# Designing a minibinder against a Pandoraea STAS domain-containing protein

The target was a STAS domain-containing protein from Pandoraea.

Target sequence: MLALQTDLTHDTAGDVLAQAIDRIDAGETQVDCAGLAHFDSSALAVLLALRRHASRRGSTLAFTNLPTGLASLALVYGVDHLLSS

Starting binder sequence: MKFSKEFLVELLKEFRFMPKSIFEEFIEEVKEDGNEEIAQILKEAYKSGDIEKAAEKLLKILQ

Predicted structure:
Amino acid sequence: MLALQTDLTHDTAGDVLAQAIDRIDAGETQVDCAGLAHFDSSALAVLLALRRHASRRGSTLAFTNLPTGLASLALVYGVDHLLSS
Amino acid sequence: MKFSKEFLVELLKEFRFMPKSIFEEFIEEVKEDGNEEIAQILKEAYKSGDIEKAAEKLLKILQ
Repeated sequence: MLALQTDLTHDTAGDVLAQAIDRIDAGETQVDCAGLAHFDSSALAVLLALRRHASRRGSTLAFTNLPTGLASLALVYGVDHLLSS
Repeated sequence: MKFSKEFLVELLKEFRFMPKSIFEEFIEEVKEDGNEEIAQILKEAYKSGDIEKAAEKLLKILQ
């Protein structure tokens, strides 16, 4: 299980993405969002990039505990179904 | 869910700080998922900074 840290914003997005990709390549299939406290649209972009990366490897990521605010961002961009269940 | 114009304006203001490589990948995902009109609005907001107009366009789509 890959547990996200408190900050996933434009300032941290590059580092979080790189570290998470390493975890996915090591076999992680679950991304737990319960720890996210500070996020913006970059957080959504990172989650979708991770989803796409796992899919290219033949894996499916499960996103758990998605904050309501982040789910609202996904609705604005028309990609909410990509992060569901 | 209903979004206010004020919410969309604030969202688009922060959107322009997205790192370029992450932005480009995100826009491709939005386009490939069939949301080309949303993707185009976001690209214009990212490049031009005309946040008010972009927020109005998004609001019409999301109504």

All structures and binding outcomes described here came from computation, not from experiment.

## 1. M18→E

M18, in a binder loop, rested against target S41 and A45. For the M18→E variant, the predicted strength of binding shrank sharply, and the starting design remained the parent. No reliable pose emerged, but a plausible reason is the cost of stripping water from a carboxylate where a nonpolar side chain had fitted.

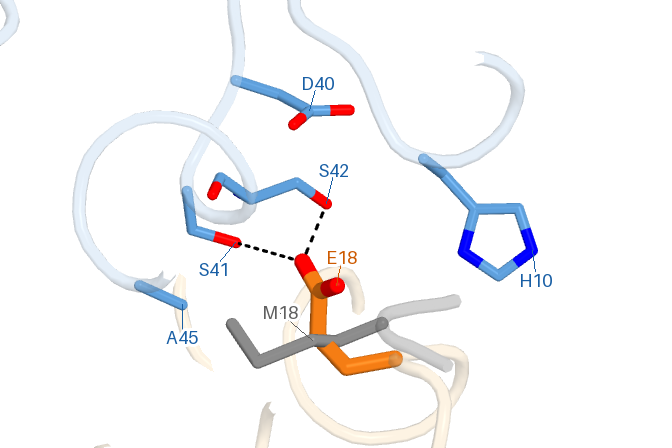
M18→E near target H10, D40, S41, S42 and A45, with the old side chain gray, the new one orange and target residues blue. Each close-up shows one of several predicted models, with close polar atoms joined by dashes; a bond that most other predictions lack is treated as absent in the text.

## 2. L11→V

L11, in the binder's first helix, contacted target L73 and V76. In the L11→V variant, predicted recognition of the target was far poorer, so leucine stayed. The complex could not be modelled with confidence. Valine is shorter and less comfortable in a helix, and it may have failed to reach this hydrophobic patch.

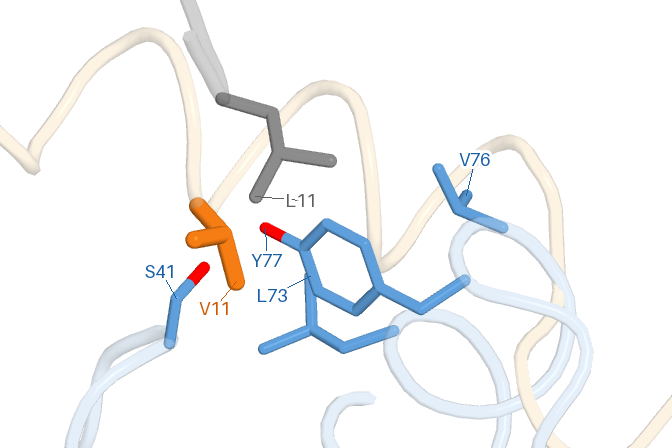
L11→V, laid onto the parent's pose, with target S41, L73, V76 and Y77.

## 3. E14→Y

Binder E14, also in helix 1, lay against target D40, bringing two negative charges together. With E14→Y in place, the binder was predicted to hold the target more loosely, and the mutation was dropped. Its pose was uncertain. Any relief of charge repulsion was apparently outweighed, perhaps because a bulky ring suited this polar spot poorly.

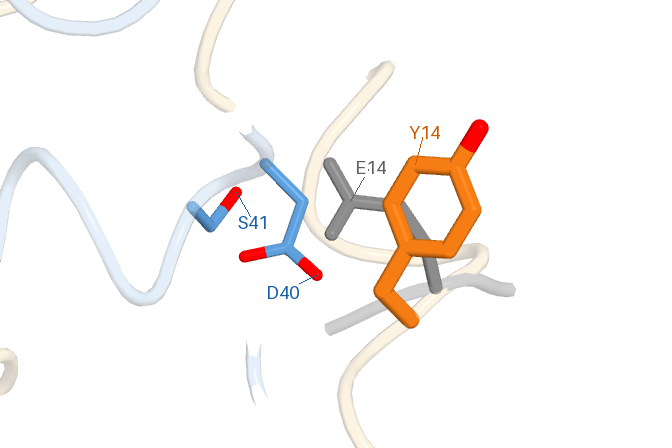
E14→Y, laid onto the parent's pose, with target D40 and S41.

## 4. F17→L

F17, in binder helix 1, leaned on target H10. My read on F17→L: probably a large gain in predicted affinity. This variant became the parent. The leucine still touched H10, so the contacts alone did not explain the gain; a smaller, more flexible side chain may have fitted the histidine better.

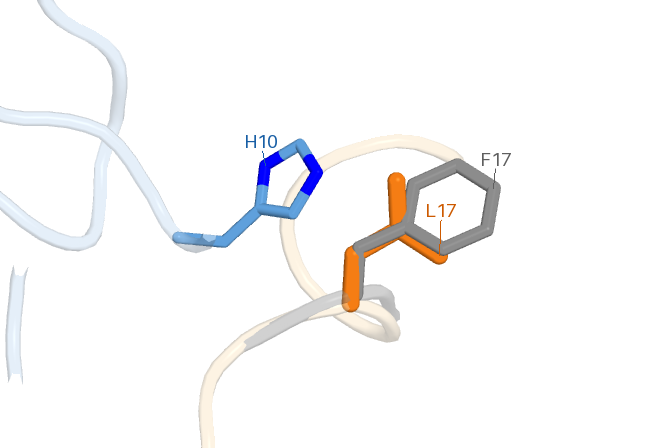
F17→L beside target H10.

## 5. F15→A

In the new parent, F15 of helix 1 met target Y77. Predicted affinity after F15→A stood far below that of the parent, which was kept. The binder gained backbone hydrogen bonds from A15 to target S41 and from L11 to target Y77, but neither residue packed against Y77 any longer. Those bonds were probably poor compensation for the lost nonpolar cover.

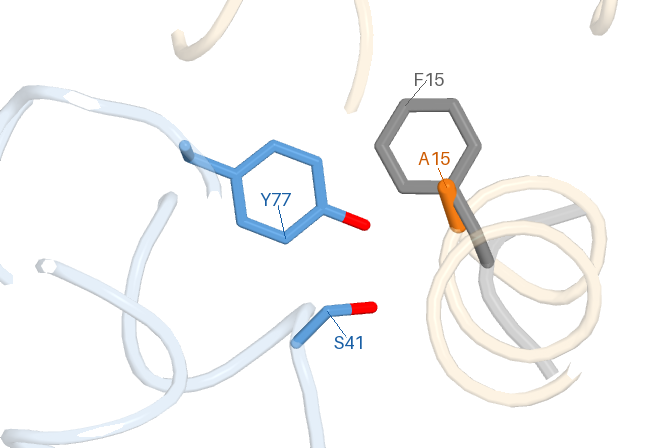
F15→A with target S41 and Y77.

## 6. L42→E

Binder L42 reached target Y77 from helix 3. For the L42→E variant, computed binding strength fell steeply, and leucine was retained. Glutamate still touched Y77, which suggests that the trouble was chemical: a charge now occupied a place better suited to hydrocarbon.

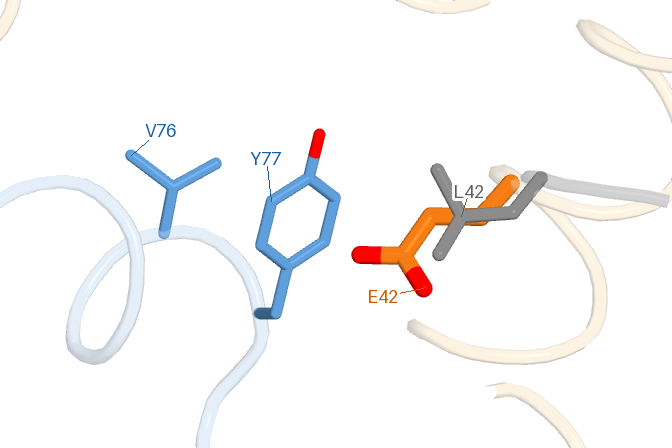
L42→E with target V76 and Y77.

## 7. L62→Q

L62, in binder helix 4, sat against target V76. In the L62→Q variant, modelled recognition was essentially intact, and the parent stayed as it was. Glutamine made no lasting target contact, while binder F3 picked up target L75. This position near the chain's end probably contributed little.

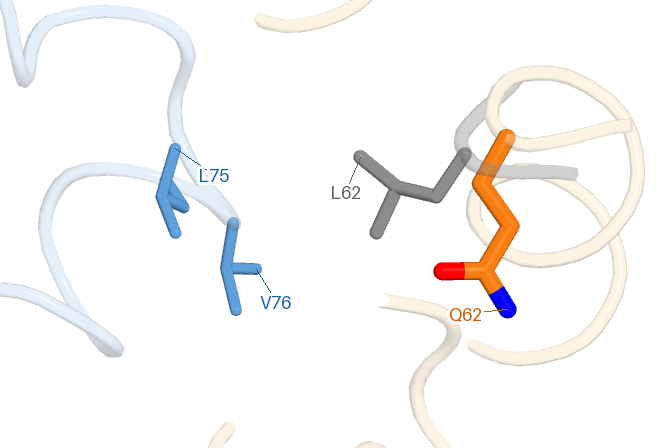
L62→Q with target L75 and V76.

## 8. L11→M

The parent's L11 nestled among target L73, V76 and Y77. With L11→M, the binder was expected to bind about as before, and the mutation was not carried forward. Methionine kept all three contacts. Taken with the valine result, this suggests that the site needed nonpolar reach more than leucine's exact shape.

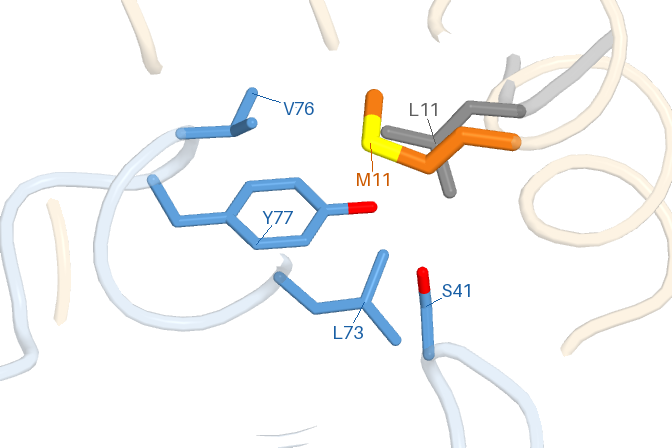
L11→M with target S41, L73, V76 and Y77.

## 9. D33→I

Binder D33, in helix 2, hydrogen-bonded to target H81 and touched both H81 and L82. I read the prediction for D33→I as probably no real difference, and aspartate stayed. Isoleucine gave up H81 and lay against target V79 and L82, so nonpolar contact may have roughly repaid the lost hydrogen bond.

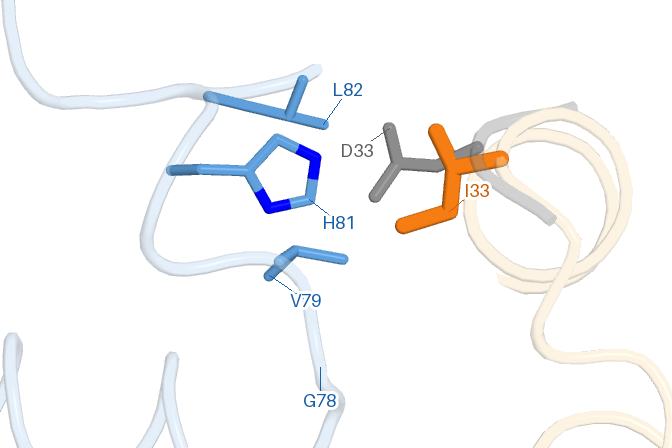
D33→I with target G78, V79, H81 and L82.

## 10. E29→A

E29, in binder helix 2, contacted target L48 and L82 and formed a salt bridge with R51. Computed affinity after E29→A stood about level with that of the parent, which was retained. Alanine reached only L48, while binder E25 gained a contact with target A49 and a salt bridge with R52. Either the original bridge was worth little, or these additions offset its loss.

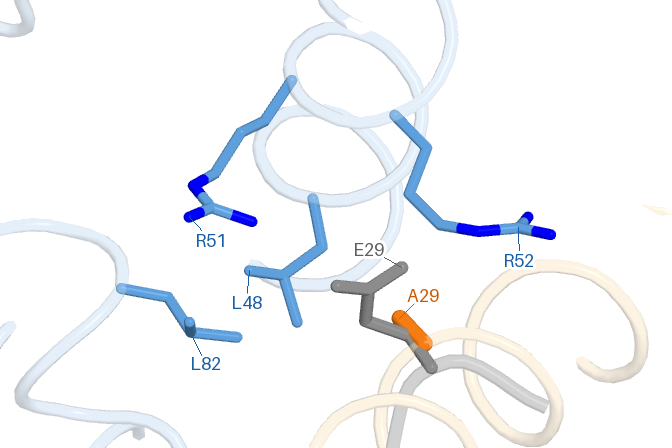
E29→A with target L48, R51, R52 and L82.

## 11. I22→N

I22, in binder helix 2, pressed against the target's A13 and L17. For the I22→N variant, predicted binding weakened greatly, so isoleucine remained. Asparagine only grazed target A13, L17 and A45, and binder E29 lost its contact with target L82. A polar amide was probably a poor match for side chains that offered it no hydrogen bonds.

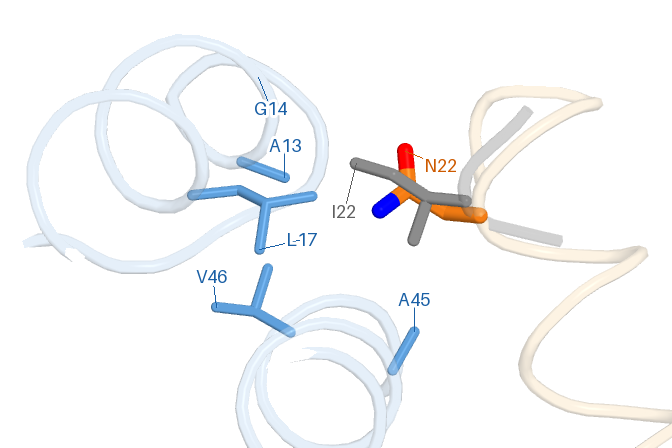
I22→N with target A13, G14, L17, A45 and V46.

## 12. F26→I

From helix 2, binder F26 spanned target L44, A45, L48 and Y77. In the F26→I variant, computed recognition was much poorer, and the mutation was discarded. Isoleucine missed L48, and binder I22 lost target A13. Being hydrophobic was apparently not enough: the broad ring may have been needed to fill the space.

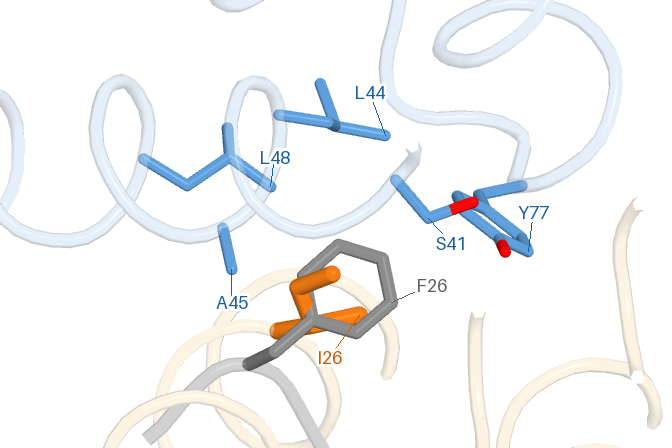
F26→I with target S41, L44, A45, L48 and Y77.

## 13. L17→P

The binder's L17, inherited from variant 4, touched target H10. Once L17→P was introduced, the binder was predicted to bind far more loosely, and leucine was kept. Proline also touched H10, so the likelier cause lay in the backbone. With its constrained ring and missing amide hydrogen, proline may have distorted the end of helix 1.

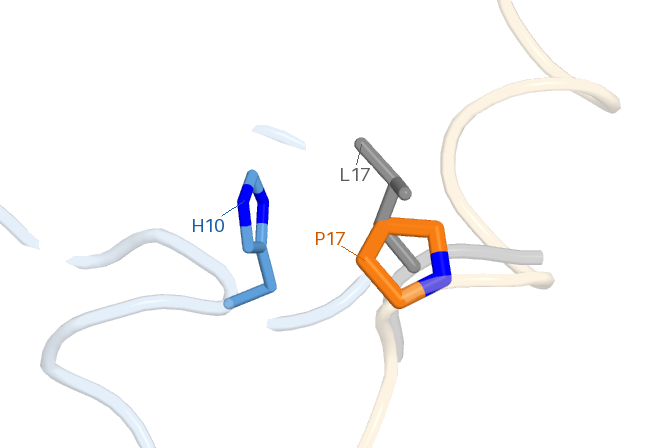
Binder L17→P beside target H10.

## 14. L58→I

L58, in binder helix 4, only brushed target V76. My reading of L58→I: probably a loss in predicted affinity, leaving the parent unchanged. Isoleucine made the same marginal contact, so the interface offered little explanation. Branching closer to the backbone might have disturbed the binder's own packing.

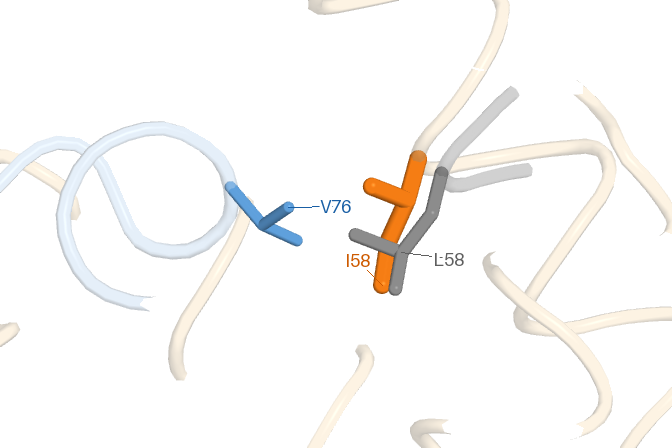
L58→I near target V76.

## 15. L58→R

The same binder leucine, at the fringe of target V76, was next replaced by arginine. Modelled affinity after L58→R stood far below the parent's, and leucine again stayed. Arginine hydrogen-bonded to the backbone of target L75 and V76, but binder L62 lost its contact with V76. Both results at position 58 fit the idea that leucine helped to seat helix 4.

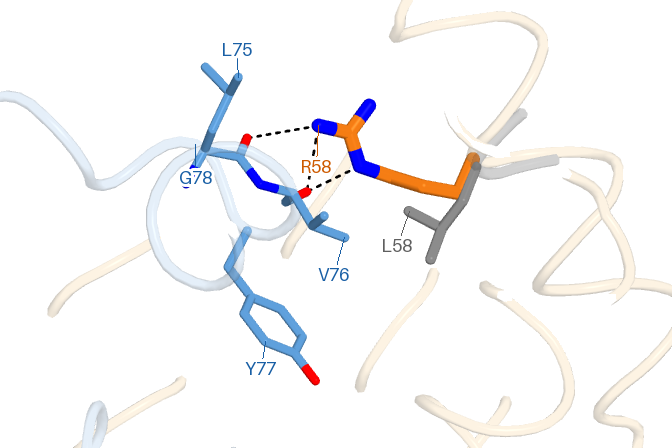
L58→R with target L75, V76, Y77 and G78.

## 16. V30→L

Binder V30, in helix 2, scarcely reached target Y77 and V79. For the V30→L variant, the predicted strength of binding grew, and it became the parent, with F17→L still in place. Leucine settled against Y77, although binder F15 lost its contact with that ring. The longer side chain probably filled a gap that valine had left.

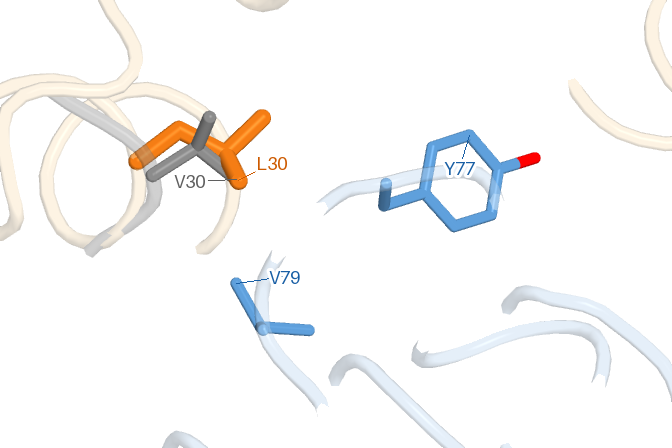
V30→L with target Y77 and V79.

## 17. F7→Y

F7, in binder helix 1, made only glancing contact with target L73 and V76. In the F7→Y variant, predicted recognition was about the same, and the mutation was not adopted. Tyrosine remained equally peripheral, so its added hydroxyl probably had little to gain or disturb.

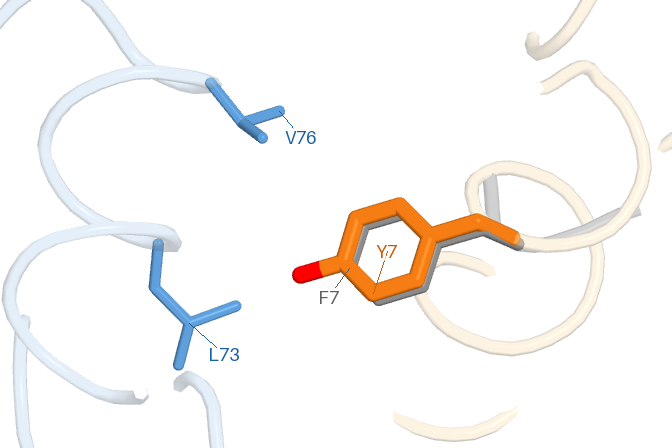
F7→Y near target L73 and V76.

## 18. E29→I

The parent's E29 still lay against target L48 and L82 and paired with R51. With E29→I, the binder was predicted to grip the target more tightly, and this variant became the parent. Isoleucine contacted target L48 and R52. Elsewhere, binder E14 gained hydrogen bonds to the side chain and backbone of target S41, and binder F15 regained target Y77. Since alanine had made little difference in an earlier parent, the benefit probably came from nonpolar bulk and the accompanying adjustments more than from removing the charge.

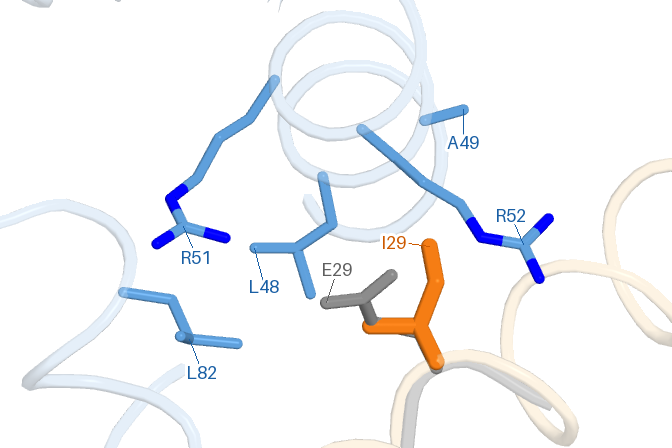
E29→I with target L48, A49, R51, R52 and L82.

## 19. E14→G

Binder E14 now hydrogen-bonded to target S41 while remaining close to the negatively charged D40. My read on E14→G: probably a large loss in computed affinity, so glutamate stayed. Glycine held no stable target contact, and binder E32 lost its salt bridge with target R56. Glycine may also have loosened helix 1. Together with the tyrosine result, this suggests that glutamate contributed more than its charge repulsion cost.

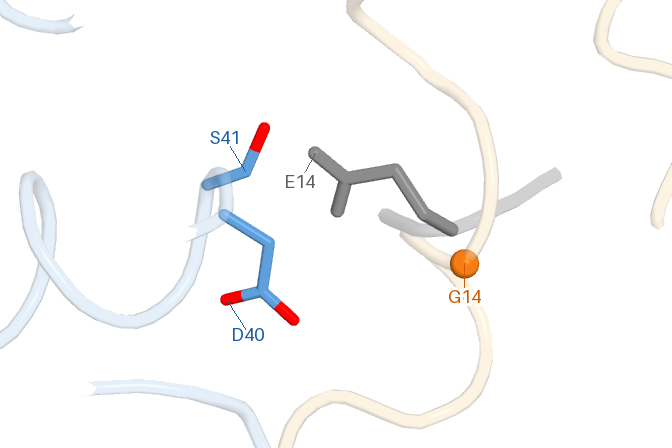
E14→G with target D40 and S41.

## The resulting design and what the target wants

The best design was variant 18, carrying F17→L + V30→L + E29→I. It was predicted to bind far better than the start, with a confidently modelled interface.

Final binder sequence: MKFSKEFLVELLKEFRLMPKSIFEEFIEILKEDGNEEIAQILKEAYKSGDIEKAAEKLLKILQ

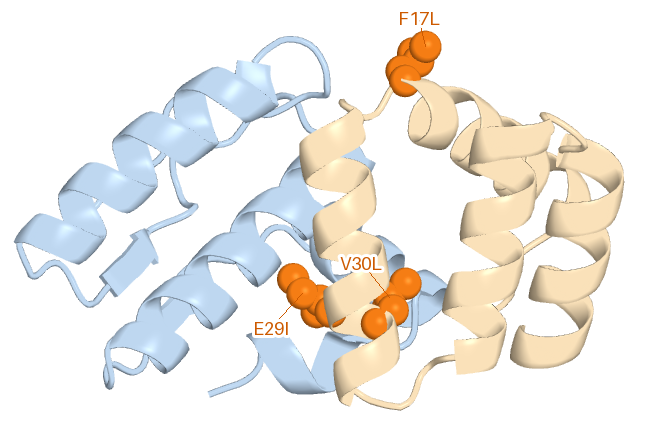
The whole final complex, with the target pale blue, the binder pale orange and side chains that differ from the start as orange spheres.

The predictions favored well-fitted nonpolar cover over target L73, V76 and Y77. On the binder, that meant leucine or methionine at 11, phenylalanine at 15, and leucine at 30 and 42. They also favored phenylalanine at 26, spanning target L44, A45, L48 and Y77, and isoleucine at 29, against target L48 and R52. Binder M18 suited target S41 and A45, binder I22 suited target A13 and L17, and leucine at binder position 17 was the best of the residues tried against target H10.

Among the binder's polar residues, E14 was worth keeping beside target S41 despite the nearby D40. Binder E25, E28 and E32 formed salt bridges with target R52, and E32 also with R56, although none was mutated to test its value. Binder positions 7, 33 and 62 each tolerated the one substitution tried.

The predictions argued against charged or polar replacements at binder positions 18, 22 and 42, shorter side chains at 11, 15 and 26, glycine or tyrosine at 14, and proline at 17. They also favored leaving binder L58 alone, even though it hardly met the target.